The target, an archaeal PadR family transcriptional regulator, presents a largely helical site in which aromatic and aliphatic side chains lie among charged ones. A binder has to cover the nonpolar surface closely while leaving those charges either paired or exposed to water.

Target sequence: MRGMLSFLILWLLSKREMYGQEIAEEIGKRRGGKPNPGTIYPALKDLKARGLIKTEREGRRVVYSITEKGRIGTLRACIYFCKAFKEIFEEYKNICEQAS

Starting design, a 94-residue helical minibinder: DDNDDEMEIVLRYSDFFRDNLVYNTFAKFGVNAKKVKKVLTRKLDQFGDLFVEFAGGSDDEVEKLEKEADKIKKKFLKFLKKLQKKIKKKKKKK

Structure prediction before any mutation:
């Protein structure tokens, strides 16, 4: 599983459904570079296998959406993990200020 | 919904760790910037992996997953403390 990529996918799909290309574009806006297909589609497959997202065909494209389990689980996980990440970032920021 | 702003903060901060300008600053203190970037990125990805396990986990697994998250946080902070000590040591020599 691809760590922060899978996290970003869950968060994006909690907001609205998207095609795979839209997901890659939204991630690119936020991380300064789009993930390539060899990275993003295995992550989508894993999230689907976990029951956190689902797919539906719309013409020649596949639409990805979050499941009810995925929505509830993402909100629950965000409560616990955002506090830990803020703590880590504050320490990193202090180090960067010292190095200036 | 209350966590949407915090999630955006997390996403922005992961890009911050990948910023080559910050890593080049570390290089002037004799820190291998490429190695530091690789380690920090891997540790951040460990949080993402655990986040997904947490999102898919049952309610009776929550306490176990919280303990695992705390372990990863502590290892991350330990690495940052080592980096901080290395920078302080080099700075005092100058």
């Amino acid at each position: 599983m691809r760590g922060m990529l899978s996290f970003l996918i869950l968060w994006l799909l909690s907001k609205r459904e998207m095609y795979g290309q839209e997901i890659a574009e939204e991630i690119g806006k936020r991380r300064g570079g789009k993930p390539n297909p060899g990275t993003i589609y295995p992550a989508l497959k894993d999230l689907k296998a976990r029951g956190l997202i689902k797919t539906e065909r719309e013409g020649r494209r596949v639409v990805y959406s979050i499941t009810e389990k995925g929505r509830i689980g993402t909100l629950r996980a965000c409560i616990y993990f955002c506090k830990a990440f803020k703590e880590i970032f504050e320490e990193y920021k202090n180090i960067c200020e010292q190095a200036s | 919904d209350d966590n949407d702003d915090e999630m955006e903060i997390v996403l922005r901060y992961s890009d911050f760790f990948r910023d080559n300008l910050v890593y080049n600053t570390f290089a002037k203190f004799g820190v291998n910037a490429k190695k530091v970037k690789k380690v920090l990125t891997r540790k951040l990805d460990q949080f993402g992996d655990l986040f997904v396990e947490f999102a898919g986990g049952s309610d009776d697994e929550v306490e176990k997953l919280e303990k695992e998250a705390d372990k990863i946080k502590k290892k991350f902070l330990k690495f940052l403390k080592k980096l901080q000590k290395k920078i302080k040591k080099k700075k005092k020599k100058k």

Nothing here is measured in a laboratory: structures and outcomes alike are computed predictions. Each variant is made from the best design so far and compared with it, and all mutations are in the binder.

## Variant 1: F51L

With F51L, predicted binding is unchanged relative to the starting design. In helix 3, Phe51 lies against target Phe7, Leu10, Thr74, Ala77, Cys78 and Phe81. Leucine retains only Phe7, Ala77 and Phe81, which suggests that an aromatic ring is not essential in this pocket.

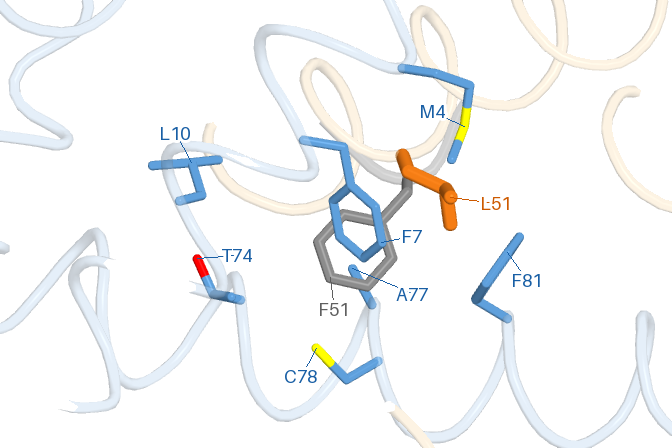
F51L beside target Phe7, Leu10, Thr74, Ala77, Cys78 and Phe81, with the old side chain gray, the new one orange and target residues blue. These views use one predicted model apiece and draw its polar contacts as dashes; the discussion ignores those that don't recur across predictions.

## Variant 2: K91R

K91R is predicted to make the binder neither more nor less potent. Lysine and arginine at this helix 4 position both hydrogen-bond to the backbone of target Gln98, so either donor appears adequate.

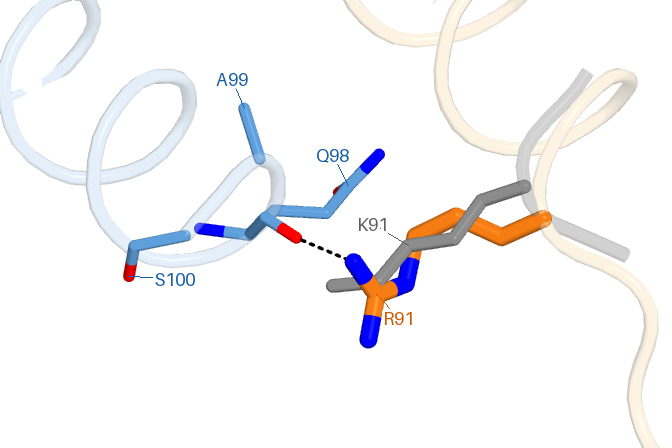
K91R with target Gln98, Ala99 and Ser100.

## Variant 3: L44V

Introducing L44V keeps the predicted affinity. Leu44 in helix 3 touches target Met4 and Phe85, whereas the shorter valine reaches only Met4. A smaller side chain that remains nonpolar seems acceptable here.

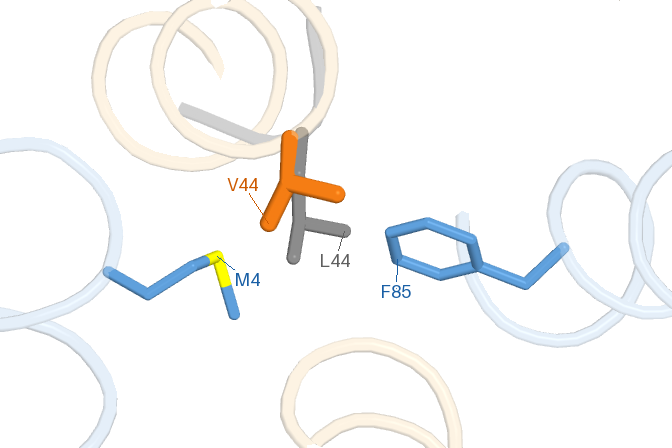
L44V with target Met4 and Phe85.

## Variant 4: K88L

In the modelled complex, the K88L variant binds about as favorably as the best design so far. Lys88 in helix 4 only grazes target Gln98. Leucine rests against it, but covering a polar side chain near the end of the target probably offers little.

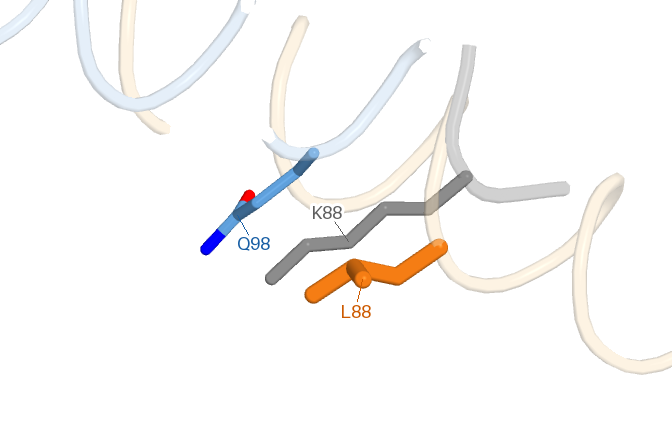
K88L with target Gln98.

## Variant 5: L44N

The prediction for L44N is worse binding. Asparagine keeps the contact with target Met4 and loses Phe85, just as valine does without penalty. The likely difference is polarity: an amide is costly to remove from water when its new neighbors are nonpolar.

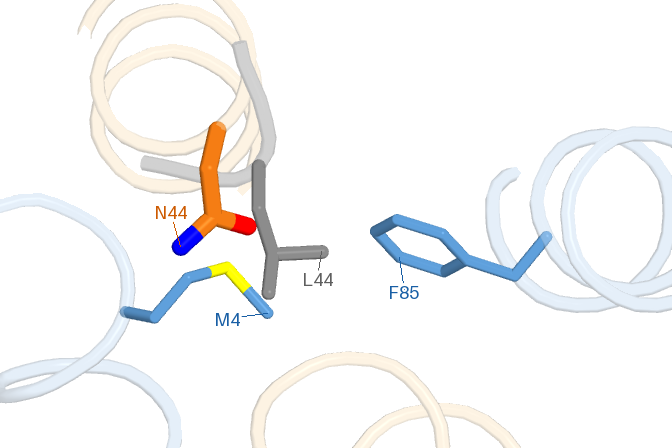
L44N with target Met4 and Phe85.

## Variant 6: F26M

F26M is a probable impairment to computed binding. Phe26 in helix 2 nestles against target Tyr92, Ile95, Cys96 and Ala99, while methionine holds no stable contact with the target. A flexible chain, though hydrophobic, appears to be a poor substitute for the broad, rigid ring.

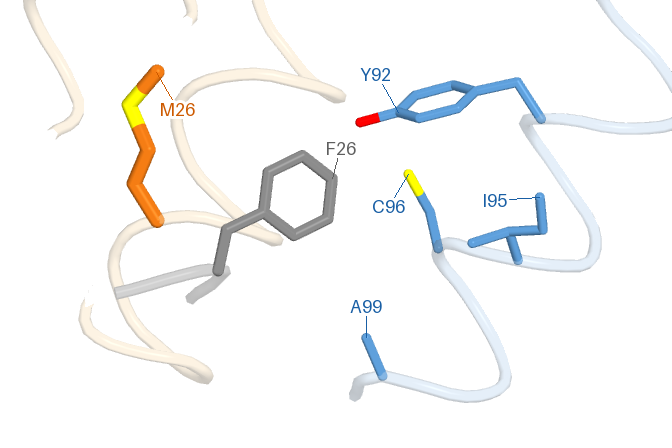
F26M with target Tyr92, Ile95, Cys96 and Ala99.

## Variant 7: Q84R

Q84R leaves predicted binding unchanged. Gln84 in helix 4 touches target Ile95 and hydrogen-bonds to Gln98. Arginine preserves both interactions and adds a backbone hydrogen bond with Gln98 and a salt bridge to target Glu91. The contacts do not explain why these additions bring no gain.

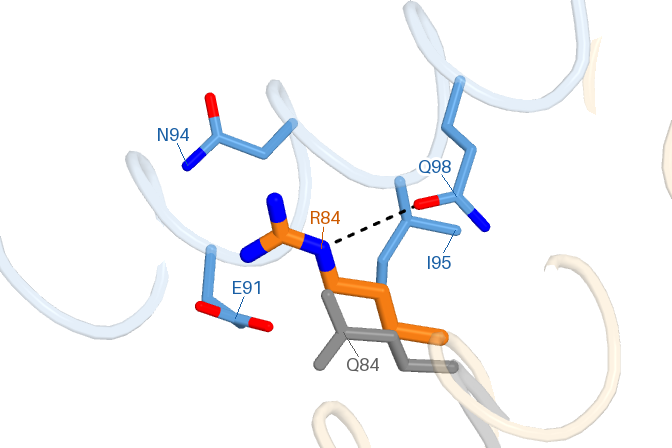
Q84R with target Glu91, Asn94, Ile95 and Gln98.

## Variant 8: F16I

F16I renders the binder about equally potent in the prediction. Phe16 in helix 1 spans target Phe89, Tyr92 and Cys96, and isoleucine meets only Tyr92. The wider reach of this ring seems dispensable.

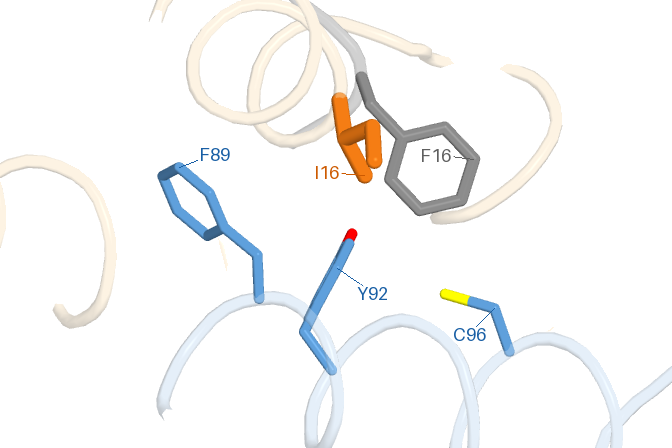
F16I with target Phe89, Tyr92 and Cys96.

## Variant 9: D59S

Introducing D59S maintains the computed affinity. Asp59 in helix 4 forms a salt bridge with target Arg76, and serine makes no lasting contact. The ion pair may be worth little, or a new hydrogen bond between binder Asp70 and target Tyr80 may offset its loss.

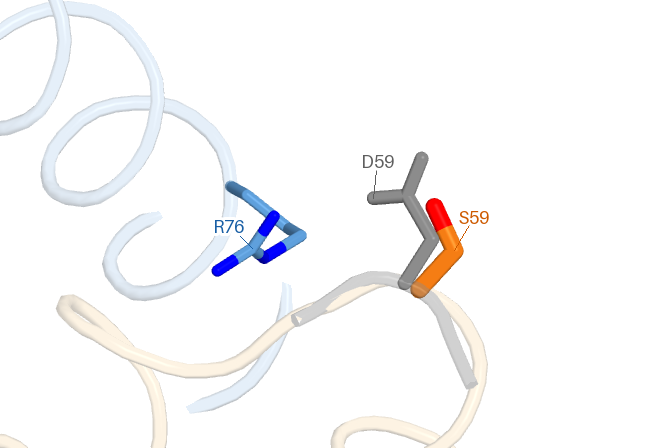
D59S with target Arg76.

## Variant 10: K88R

The K88R variant is modelled to bind as favorably as the best design so far. Arginine, like lysine, only brushes target Gln98. Together with the leucine result, this suggests that position 88 contributes little.

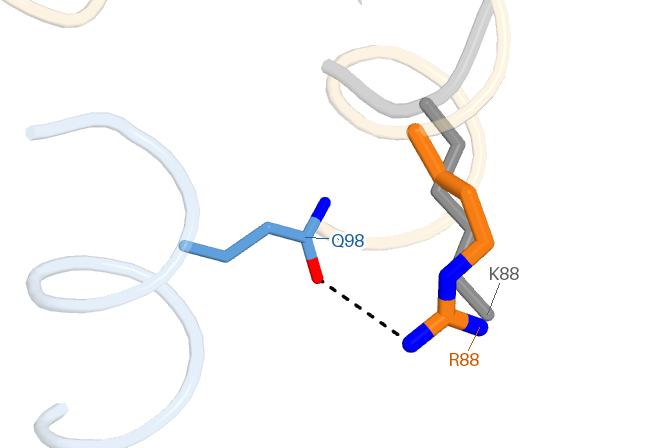
K88R with target Gln98.

## Variant 11: N3S

N3S makes no appreciable difference to predicted binding. Asn3, at the start of helix 1, leans on target Cys78, and serine lets that contact go. A small polar contact at the tip of the binder is apparently expendable.

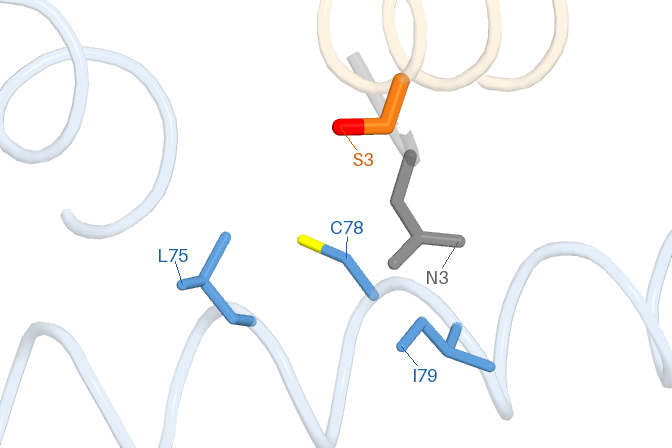
N3S with target Leu75, Cys78 and Ile79.

## Variant 12: A69L

A69L is a probable improvement in computed binding. Ala69 in helix 4 has no persistent target contact, but leucine extends to target Tyr80, Phe81 and Ala84. It plausibly fills a vacant hydrophobic space while remaining well suited to a helix. Other contacts shift too, with binder Leu44 leaving target Met4 and binder Phe47 reaching target Phe85. A69L is carried forward in the new best design so far.

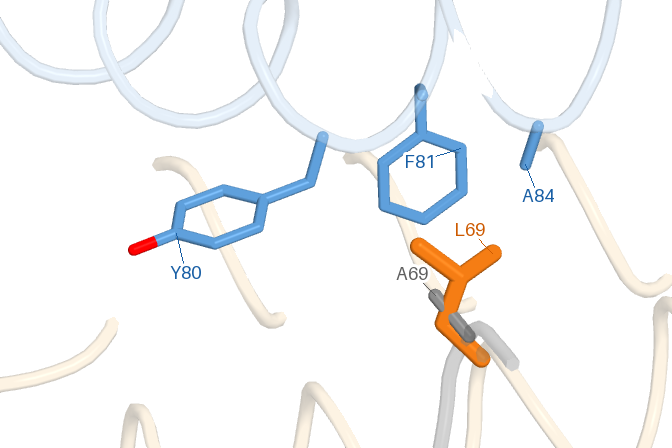
A69L with target Tyr80, Phe81 and Ala84.

## Variant 13: G48A

G48A weakens predicted binding relative to the best design so far, which now contains Leu69. Gly48 in helix 3 lies at the limit of contact with target Gly3 and Met4. Alanine presses on both, and binder Asp45 loses touch with Gly3. The added methyl group may crowd a place where the chains approach closely.

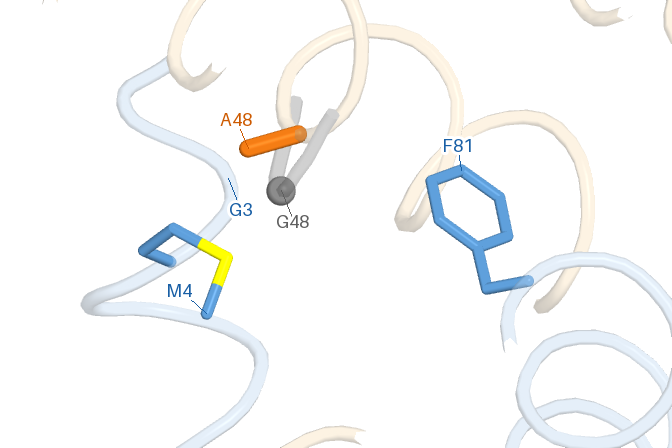
G48A with target Gly3, Met4 and Phe81.

## Variant 14: F51I

F51I is expected to render the binder less potent. Isoleucine keeps target Phe7, Ala77 and Phe81 and gives up Leu10, Thr74 and Cys78, exactly as the tolerated leucine does, so these contacts do not explain the difference. Branching next to the backbone may suit the helix or pocket less well, although the leucine variant was made without A69L.

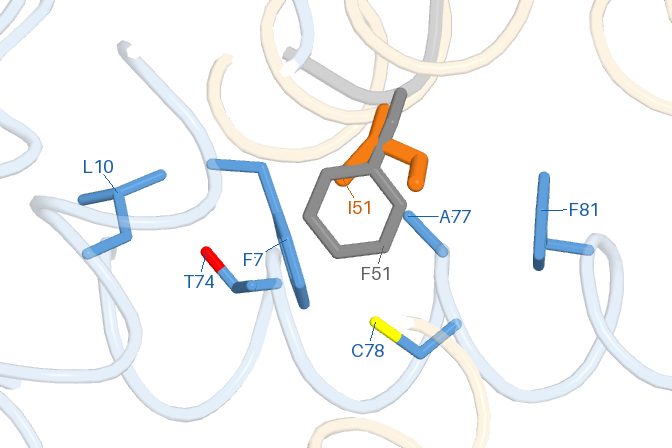
F51I with target Phe7, Leu10, Thr74, Ala77, Cys78 and Phe81.

## Variant 15: K81R

Introducing K81R raises the predicted affinity. Lys81 in helix 4 scarcely reaches target Glu91, whereas arginine forms a salt bridge with it. The longer side chain and broad guanidinium group probably span the gap more easily. Placement seems to matter, since pairing Glu91 from binder position 84 gives no gain. K81R joins A69L in the best design so far.

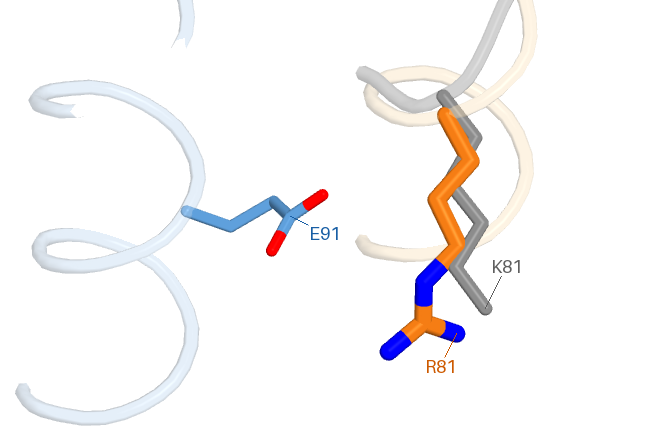
K81R with target Glu91.

## Variant 16: S14T

In the computed complex, the S14T variant binds about as well as the best design so far. Ser14 in helix 1 sits just short of firm contact with target Met4 and Phe85. Threonine settles against Met4, but its extra methyl group seems to add too little to matter.

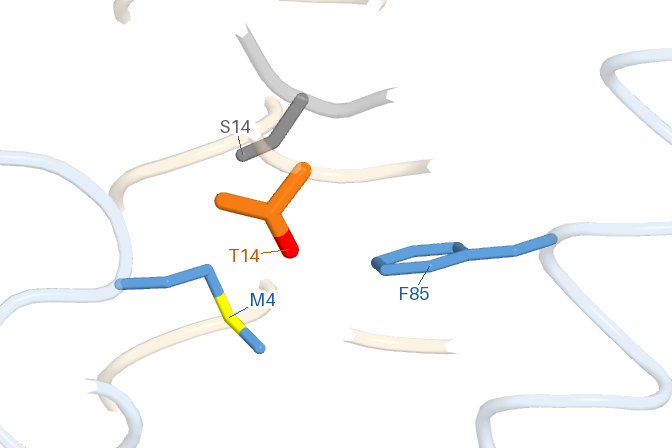
S14T with target Met4 and Phe85.

## Variant 17: L44F

Predicted binding is worse with L44F. Leu44 here contacts target Phe85, while phenylalanine meets Phe89 instead. Binder Tyr13 also loses target Phe85, and binder Phe16 loses Phe89. The ring may be too bulky and disturb its neighbors; with the valine and asparagine results, this points to a modestly sized aliphatic side chain.

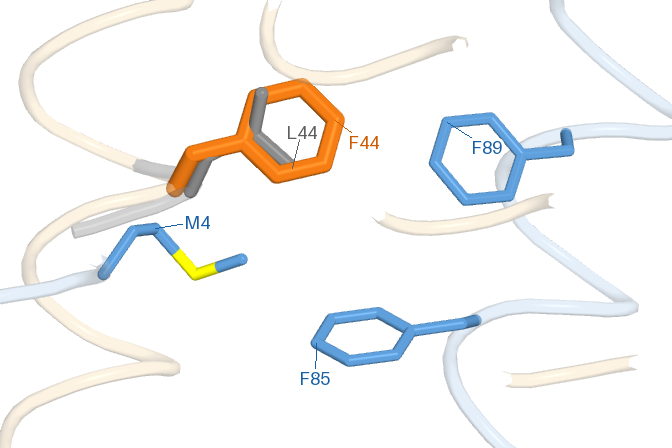
L44F with target Met4, Phe85 and Phe89.

## Final design and target preferences

The best design overall is A69L/K81R. It is predicted to bind far better than the starting design, and its interface is modelled with confidence.

Final sequence: DDNDDEMEIVLRYSDFFRDNLVYNTFAKFGVNAKKVKKVLTRKLDQFGDLFVEFAGGSDDEVEKLEKELDKIKKKFLKFLRKLQKKIKKKKKKK

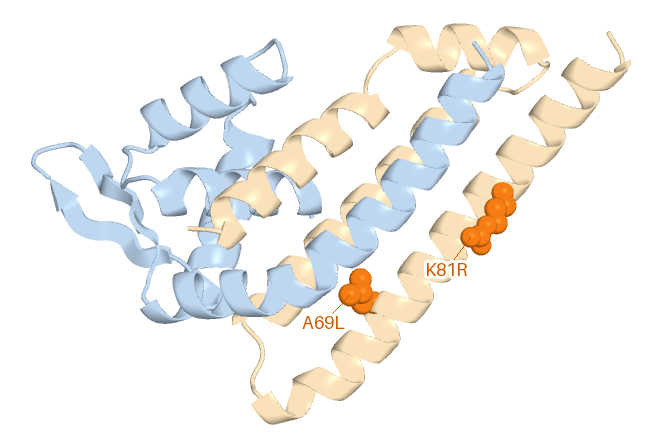
The whole final complex, with the target pale blue, the binder pale orange and the A69L/K81R side chains as orange spheres.

The predictions favor well-fitted hydrophobic side chains along the target's nonpolar surface. In the binder, these are phenylalanine at 26 against target Tyr92, Ile95, Cys96 and Ala99; leucine or valine at 44 near target Phe85; phenylalanine or leucine at 51 against target Phe7, Ala77 and Phe81; and leucine at 69 against target Tyr80, Phe81 and Ala84. Binder Met7 and Leu11 also cover target Phe7 and Trp11, and binder Phe47, Phe76 and Leu77 surround target Ile88, though none of these positions is varied.

Among polar contacts, the predictions favor arginine at binder position 81, paired with target Glu91. Binder positions 3, 14, 16, 59, 84, 88 and 91 accept the substitutions tried without benefit, so an added contact alone is a poor guide. Position 48 is best left as glycine, and the changes to avoid are methionine at 26, a polar amide or bulky ring at 44, and isoleucine at 51.